A tryptophan on a helix of the target, an endonuclease from Carpasinavirus, offers a broad aromatic face to a 67-residue minibinder.

Target sequence: MEDQRHRHVYRQEHKEVGGVLSKKKEQLSWASFKTSIDSTKINARRIENLLSDGMSDVFCMNKNGTSFWIENKALLGWPKRDSTCPLRGMFEPGQIPFMRNIIFWGGFAFVLLRVGVEYYLLDPKLDLCALNRSDLVSSAIAAGKTEIIRNLENLR

Starting binder sequence: MRVPSPESQEEFNRLRQKLARFFRENPDDPDGFSEREFELLRKLKAFLERNPAGGDDDDDDALAASQ

Co-folded model of the target and the binder:
């Protein structure tokens, strides 16, 4: 049975392609989301920092003076199977710990997930990598650009 | 790390406020961070490395019984 050789090559190619495409998709997802932000109410800055493995992509502040961190994740669409955990394997080491550390000390951090054209604001304290579509949607802090932005503008 | 000291909590609050204040006062859309912002980010990273939130939480009821 030659399936082992095909599965091995297939898995390696998926990892490399997935990583590169994921970064590009994350950047495009943020760029699109940022066009909907009123800069007088939320100021956001992308972090290009070689000093911090795992540090979230974006640091923000709202008009209340509340700072928060945003980790972007992007999917082209939902998996075909409802039982699939769409975010499994999507986080680099240190990304979830960074956000949870910020929250533990009293800060704010969120995962901003785009699936197709839909946006979800997610709580990194949840075991996001173990949630299927239904659980991700039902546990989202907010869904859709308008509601997400309203939530972020009102953080205190 | 078991229980954060009041000093550690104050250090985190100070770093977060300094970063937020500097960011608010310098709202330029960044291609990158300034040297001062990098320094604050470096200090925050160092703080989090010294104070990991995943410390071993005490769940041993035997300690209460030994009292």
């Amino acid at each position: 049975m030659e399936d082992q050789r095909h599965r091995h090559v297939y898995r390696q190619e998926h990892k490399e392609v997935g990583g590169v495409l994921s970064k590009k998709k994350e950047q495009l997802s943020w760029a699109s989301f940022k066009t909907s932000i009123d800069s007088t109410k939320i100021n956001a800055r992308r972090i290009e920092n070689l000093l911090s493995d795992g540090m979230s992509d974006v640091f923000c502040m709202n008009k209340n003076g509340t700072s928060f961190w945003i980790e972007n994740k992007a999917l082209l669409g939902w998996p075909k199977r409802d039982s699939t955990c769409p975010l499994r394997g999507m986080f680099e080491p240190g990304q979830i710990p960074f956000m949870r550390n910020i929250i533990f000390w009293g800060g704010f951090a969120f995962v901003l997930l785009r699936v197709g054209v839909e946006y979800y604001l997610l709580d990194p304290k949840l075991d996001l990598c173990a949630l299927n579509r239904s659980d991700l949607v039902s546990s989202a802090i907010a869904a859709g650009k308008t509601e997400i932005i309203r939530n972020l503008e009102n953080l205190r | 790390m078991r229980v954060p000291s009041p000093e550690s909590q104050e250090e985190f609050n100070r770093l977060r406020q300094k970063l937020a204040r500097f960011f608010r006062e310098n709202p330029d859309d960044p291609d990158g961070f300034s040297e001062r912002e990098f320094e604050l980010l470096r200090k925050l990273k160092a703080f989090l490395e010294r104070n990991p939130a995943g410390g071993d939480d005490d769940d041993d009821d035997a300690l209460a019984a030994s009292q």

All structures here are modelled, and every effect on binding is a prediction drawn from them, not a measurement.

The tryptophan is target W105. The binder's two helices and flanking loops reach from it across target strands bearing R45, F59, M61 and W69 to a loop bearing L51 and M55. Each mutant is built on, and compared with, the best design so far, called the incumbent.

## Mutant 1: D31S

Carrying D31S, the binder forms a predicted interaction with the target that matches the incumbent's. Neither aspartate nor serine makes a lasting target contact from this binder loop, so the charge appears dispensable. The starting design remains the incumbent.

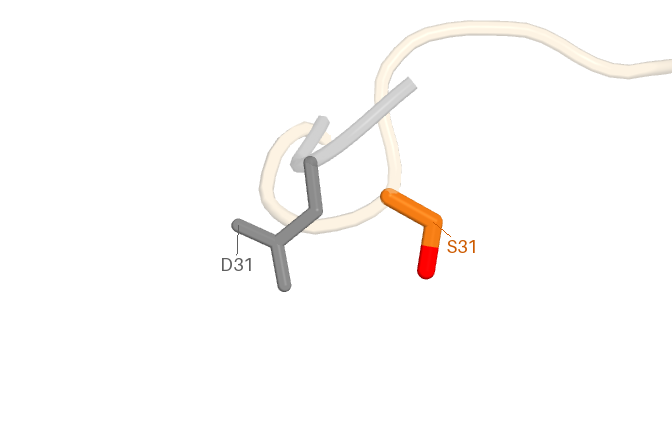
Binder mutation D31S, with the old side chain in gray and the new in orange; target residues, blue in these close-ups, are too distant to be drawn here. In every panel, a dashed line is a polar contact in that particular model; only those that persist from model to model count as bonds in the text.

## Mutant 2: F12S

The F12S mutant is classed as affinity-reducing in the prediction. F12, on the binder's first helix, rests against target I102, W105 and G107, whereas the serine mutant cannot be placed reliably on the target. A small polar side chain presumably cannot cover the nonpolar surface that the ring does. F12 stays.

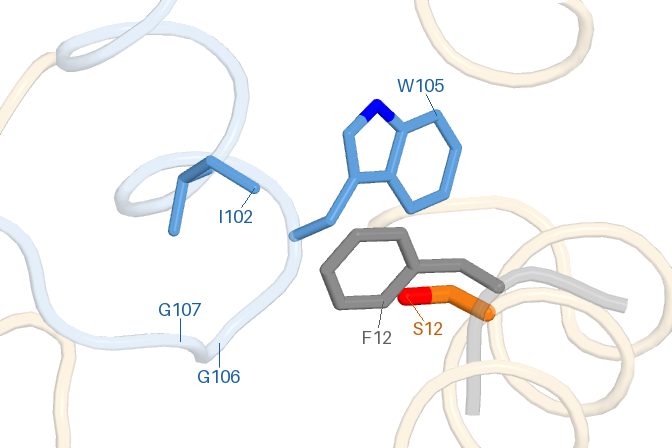
Binder mutation F12S beside target I102, W105, G106 and G107.

## Mutant 3: P4K

Carrying P4K, the binder is predicted to be a stronger binder than the incumbent. Like proline, lysine lies against target F104 and W105 from the binder's N-terminal loop, and it adds a hydrogen bond to the F104 backbone. Binder L44 also gains contact with target I102. The benefit may come from these contacts or simply from freeing the loop of proline's rigid ring. P4K is carried forward.

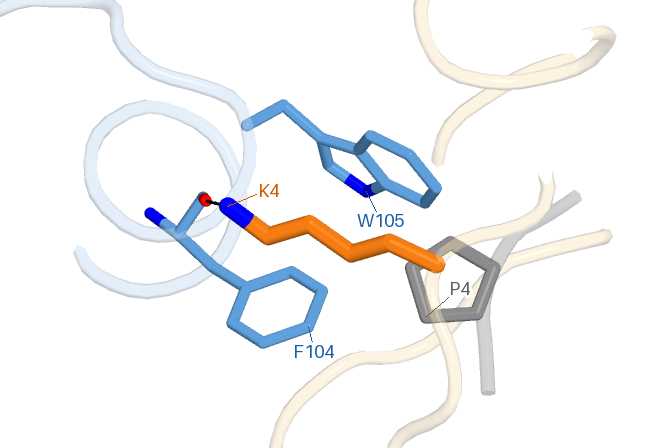
Binder mutation P4K beside target F104 and W105.

## Mutant 4: Q9N, R24Q, D29N

With Q9N, R24Q and D29N, the binder is expected to bind less tightly. On the first helix, N9 still touches target W105 but loses glutamine's hydrogen bond to its backbone, plausibly because it is shorter. Q24 keeps the contact with target M61, and loop residue N29 settles against target R45, which aspartate only grazed. Binder R16 also loses its hydrogen bonding to target S67. The polar losses could explain the decline, but no mutation is isolated, and none is kept.

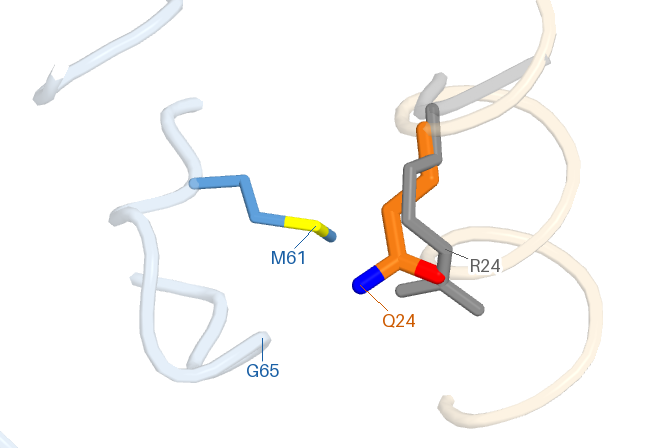
Binder mutation R24Q beside target M61 and G65.

## Mutant 5: L48Y

Carrying L48Y, the binder forms a predicted interaction far weaker than the incumbent's. L48, on the second helix, nestles among target F98, N101 and I102; with tyrosine, the model finds no convincing binding mode. The space probably suits a compact aliphatic group better than a rigid ring with a polar atom. L48 stays.

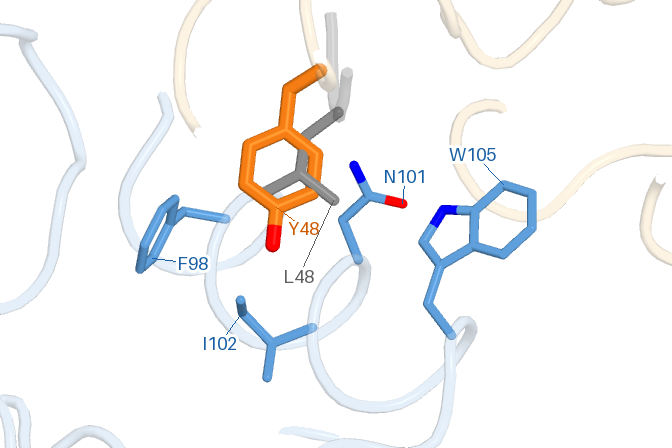
Binder mutation L48Y among target F98, N101, I102 and W105.

## Mutant 6: F12N, L19I, F23L, K45G

The mutant combining F12N, L19I, F23L and K45G is predicted to be strongly affinity-reducing. Its placement is too uncertain to assign contacts. In the incumbent, F12 covers the patch around target W105, L19 meets target F59, and F23 spans target N43, R45, F59 and M61. Binder K45 forms a salt bridge with target D53 and lies along target M55. The mutations remove aromatic rings and a charge and put glycine in a helix, any of which could contribute. All are discarded.

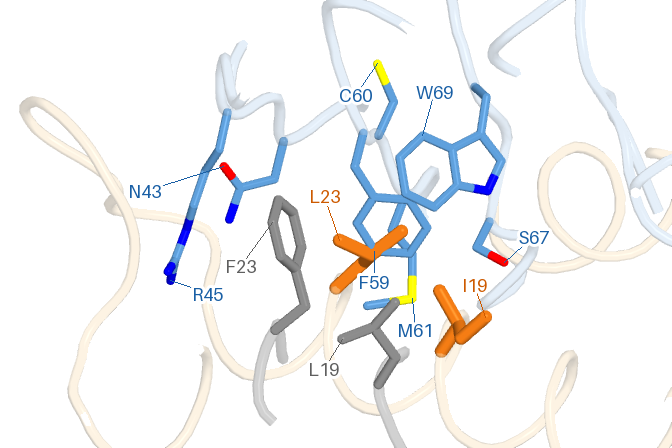
Binder mutations F23L and L19I, laid onto the earlier design's pose, near target N43, R45, F59, M61 and W69.

## Mutant 7: F23Y, L44M, F47V, N51R

Carrying F23Y, L44M, F47V and N51R, the binder is predicted to be a much weaker binder than the incumbent. Again no dependable pose emerges. F23 gains a hydroxyl where it meets the target's strands, and L44, which contacts target W69 and I102, becomes more flexible. Binder F47 and N51 both flank target W105, with N51 also making a backbone hydrogen bond to it. Disturbing the tryptophan's surroundings is one possible cause, though the effects cannot be separated. The incumbent stands.

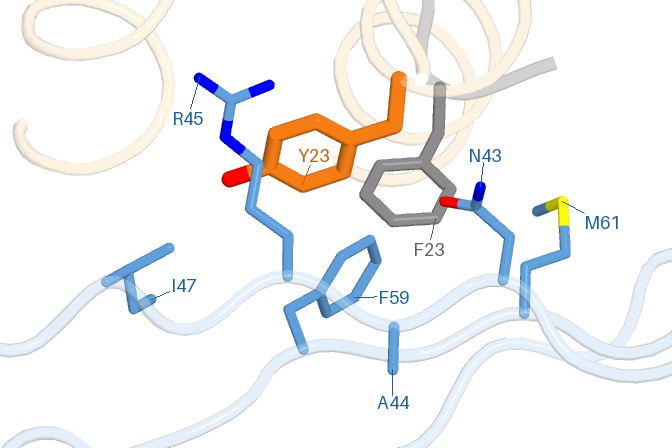
Binder mutation F23Y near target N43, A44, R45, I47, F59 and M61.

## Mutant 8: K4V

With K4V, the binder is expected to bind about as tightly. Valine still leans on target F104 and W105 but gives up the hydrogen bond to the F104 backbone, and binder F33 loses touch with target I47. That bond therefore seems inessential, and the earlier gain may owe more to replacing proline. K4 is retained.

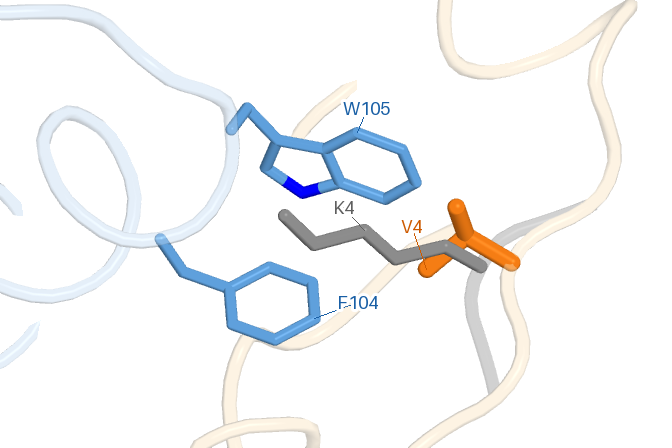
Binder mutation K4V beside target F104 and W105.

## Mutant 9: D29Y, L48H, Q67I

Carrying D29Y, L48H and Q67I, the binder forms a predicted interaction much weaker than the incumbent's. Y29 rests on target R45, and the binder's terminal residue 67 stays clear of the target. H48 keeps contact with target F98 and N101 and hydrogen-bonds to N101, but no longer reaches target I102. Binder N51 gains a backbone hydrogen bond to target N101, while binder R16 loses its bond to the backbone of target S67. Given L48Y, a polar ring at position 48 is the likeliest cause, although it is not isolated here. None is kept.

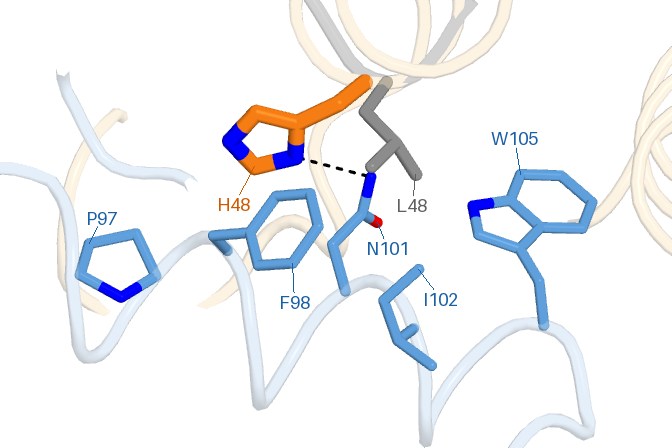
Binder mutation L48H among target P97, F98, N101, I102 and W105.

## Mutant 10: F12I

The F12I mutant is classed as strongly affinity-reducing in the prediction. Isoleucine keeps contact with target W105 but not I102 or G107. Binder R16 trades its hydrogen bonding with target S67 for the backbone of target W105, and binder L48 slips off target I102. Hydrophobicity alone seems insufficient: taken with serine, this suggests a need for phenylalanine's reach and flat shape. F12 stays.

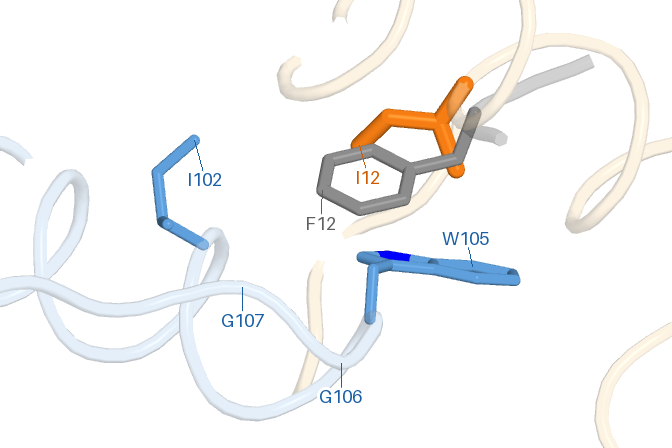
Binder mutation F12I beside target I102, W105, G106 and G107.

## Mutant 11: L19A, P27L, G32L, A53L

Carrying L19A, P27L, G32L and A53L, the binder is predicted to be a weaker binder than the incumbent. A19 still touches target F59, with less side chain to offer. In the binder's loops, L27 loses the backbone hydrogen bond to target N43, L32 gains one to target R45, and L53 adds contact with target R100 but loses the backbone bond to target N101. Binder R16 and R24 also part from target S67 and M61, respectively. The losses apparently outweigh the gains, and the set is dropped.

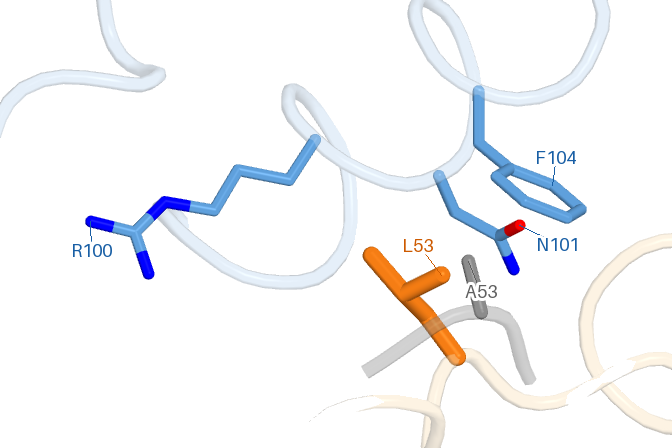
Binder mutation A53L beside target R100, N101 and F104.

## Mutant 12: L19A, N26L, E37A, K45R

With L19A, N26L, E37A and K45R, the binder is expected to bind less tightly. A19 again touches target F59. Target R45 loses both its backbone hydrogen bond from binder position 26 and its salt bridge with binder E37. The binder's new arginine at position 45 rests on target S52, giving up lysine's salt bridge with target D53 and contact with target M55. Lost charge pairing is a reasonable explanation, though L19A may contribute. The incumbent is unchanged.

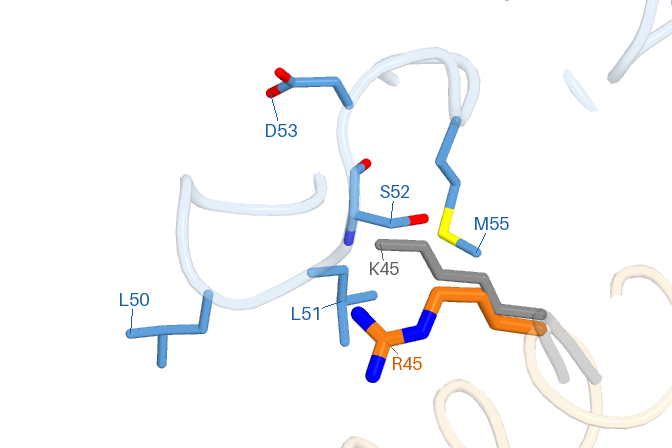
Binder mutation K45R beside target L50, L51, S52, D53 and M55.

## Mutant 13: R2F

Carrying R2F, the binder forms a predicted interaction on a par with the incumbent's. Arginine, near the binder's N-terminus, only brushes target F104, and phenylalanine finds no lasting partner, so the position appears peripheral. The mutation is not adopted.

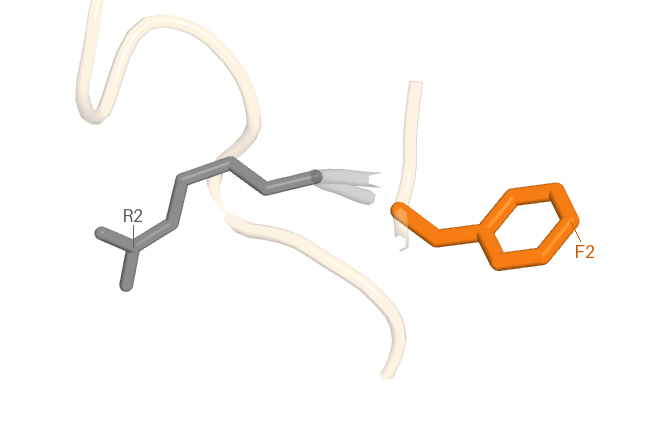
Binder mutation R2F, with the old binder laid onto the new pose and no target residue near enough to draw.

## Mutant 14: F38K

The F38K mutant is classed as affinity-enhancing in the prediction. On the second helix, phenylalanine contacts target L51, whereas lysine lies against target L50. Lysine may suit this spot by offering its aliphatic stem to the leucine while its charge stays in solvent, but the contacts alone do not explain the gain. F38K is carried forward.

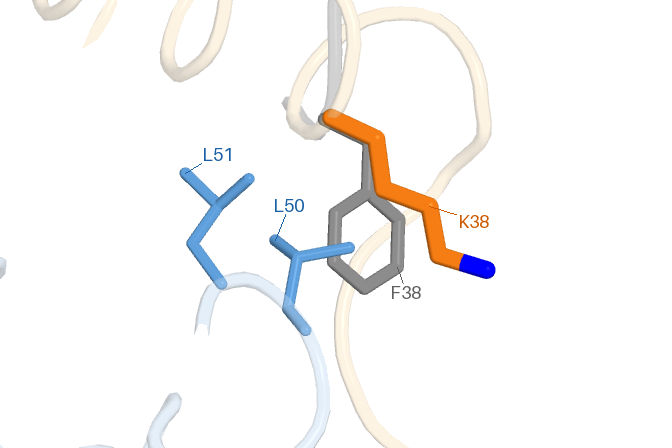
Binder mutation F38K beside target L50 and L51.

## Mutant 15: Q17S, F22L, L41I

Carrying Q17S, F22L and L41I, the binder is predicted to be a stronger binder than the incumbent. Positions 17 and 22, on the first helix, have no persistent target contact before or after. On the second helix, I41 keeps leucine's contacts with target L51 and M55 but not W69. No new contact accounts for the improvement, which might reflect how the binder's helices fit together. All three are carried forward.

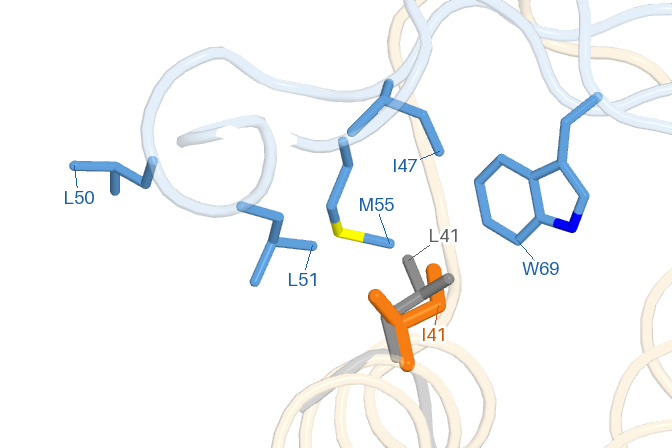
Binder mutation L41I near target I47, L50, L51, M55 and W69.

## Mutant 16: P30E, N51F, A53E

With P30E, N51F and A53E, the binder is expected to bind about as tightly. Binder loop position 30 stays off the target. F51 still lies against target W105, but its backbone hydrogen bond moves from W105 to target N101. E53 only skims N101, losing alanine's backbone bond to it and the contact with target F104. These changes may offset one another, and none is adopted.

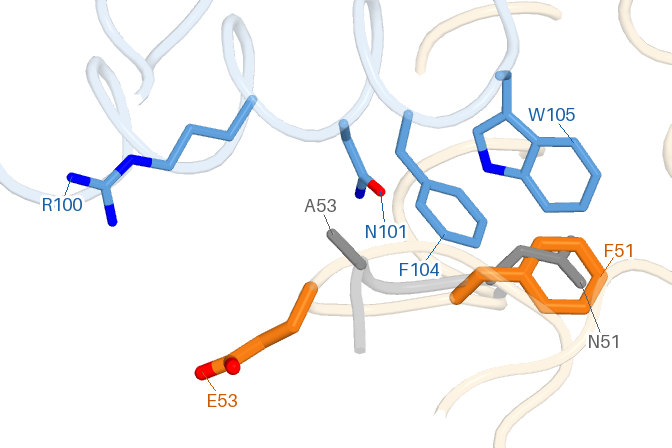
Binder mutations A53E and N51F near target R100, N101, F104 and W105.

## Mutant 17: R2L, A20E, P27A, A53E

Carrying R2L, A20E, P27A and A53E, the binder forms a predicted interaction stronger than the incumbent's. On the first helix, A20 scarcely reaches target M61, whereas E20 lies against M61 and S67 and hydrogen-bonds to the side chain and backbone of target S67. Binder R16 leaves S67 for the backbone of target G106. L2 is uninvolved, position 27 grazes target N43 instead of R45, and E53 keeps the backbone bond to target N101 and the contact with target F104. Binder F23 and K38 pick up target C60 and L50, respectively, while binder F12 loses target G107. A20E is the most plausible contributor, but it is not tested alone. All four are kept.

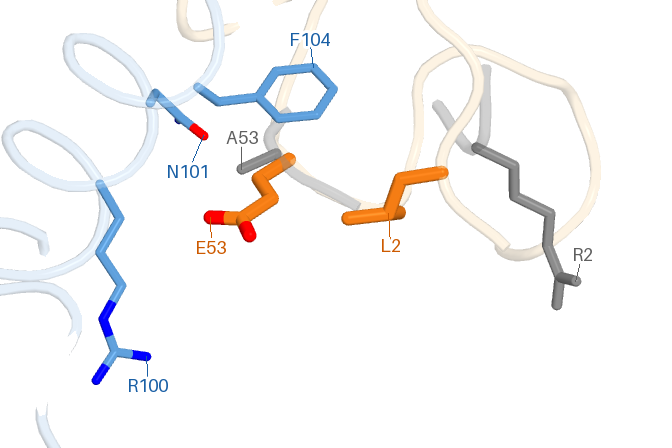
Binder mutations A53E and R2L, shown with target R100, N101 and F104.

## The final design

Mutant 17 is the best design overall, with a confidently modelled interface and far stronger predicted binding than the start. It carries R2L, P4K, Q17S, A20E, F22L, P27A, F38K, L41I and A53E.

Final binder sequence: MLVKSPESQEEFNRLRSKLERLFRENADDPDGFSEREKELIRKLKAFLERNPEGGDDDDDDALAASQ

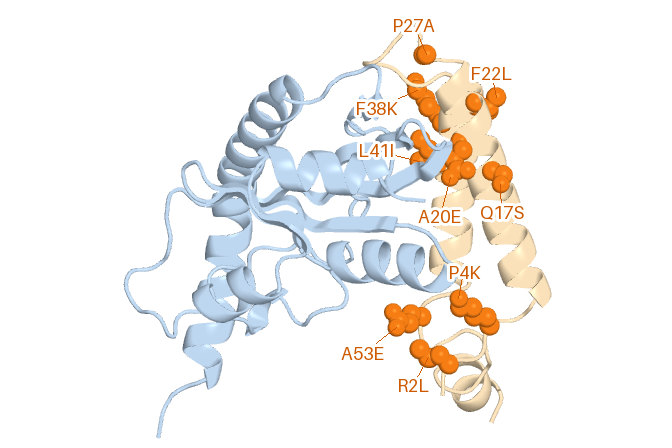
The final complex, with the target in pale blue, the binder in pale orange and side chains that differ from the start as orange spheres.

## What the target asks of a binder

The predictions favor enclosing target W105, here with binder K4, S8, Q9, F12, F47 and N51, and filling the space by target F98, N101 and I102. Single mutations give the clearest guidance: phenylalanine at binder position 12, leucine at 48, lysine or valine rather than proline at 4, and lysine rather than phenylalanine at 38.

Evidence from combined mutations is less certain. It favors binder L19 and F23 over the strand surface at target F59, and aliphatic residues at binder 41 and 44 against target L51, M55 and W69. Among polar groups, it supports binder Q9 at the backbone of target W105, binder E20 at target S67, binder E37 paired with target R45, and binder K45 beside target S52 and M55.

The models disfavor small or branched replacements for binder F12, polar rings in place of binder L48, and stripping the polar partners from target R45. Binder positions 2 and 31 appear to tolerate change while offering little to gain.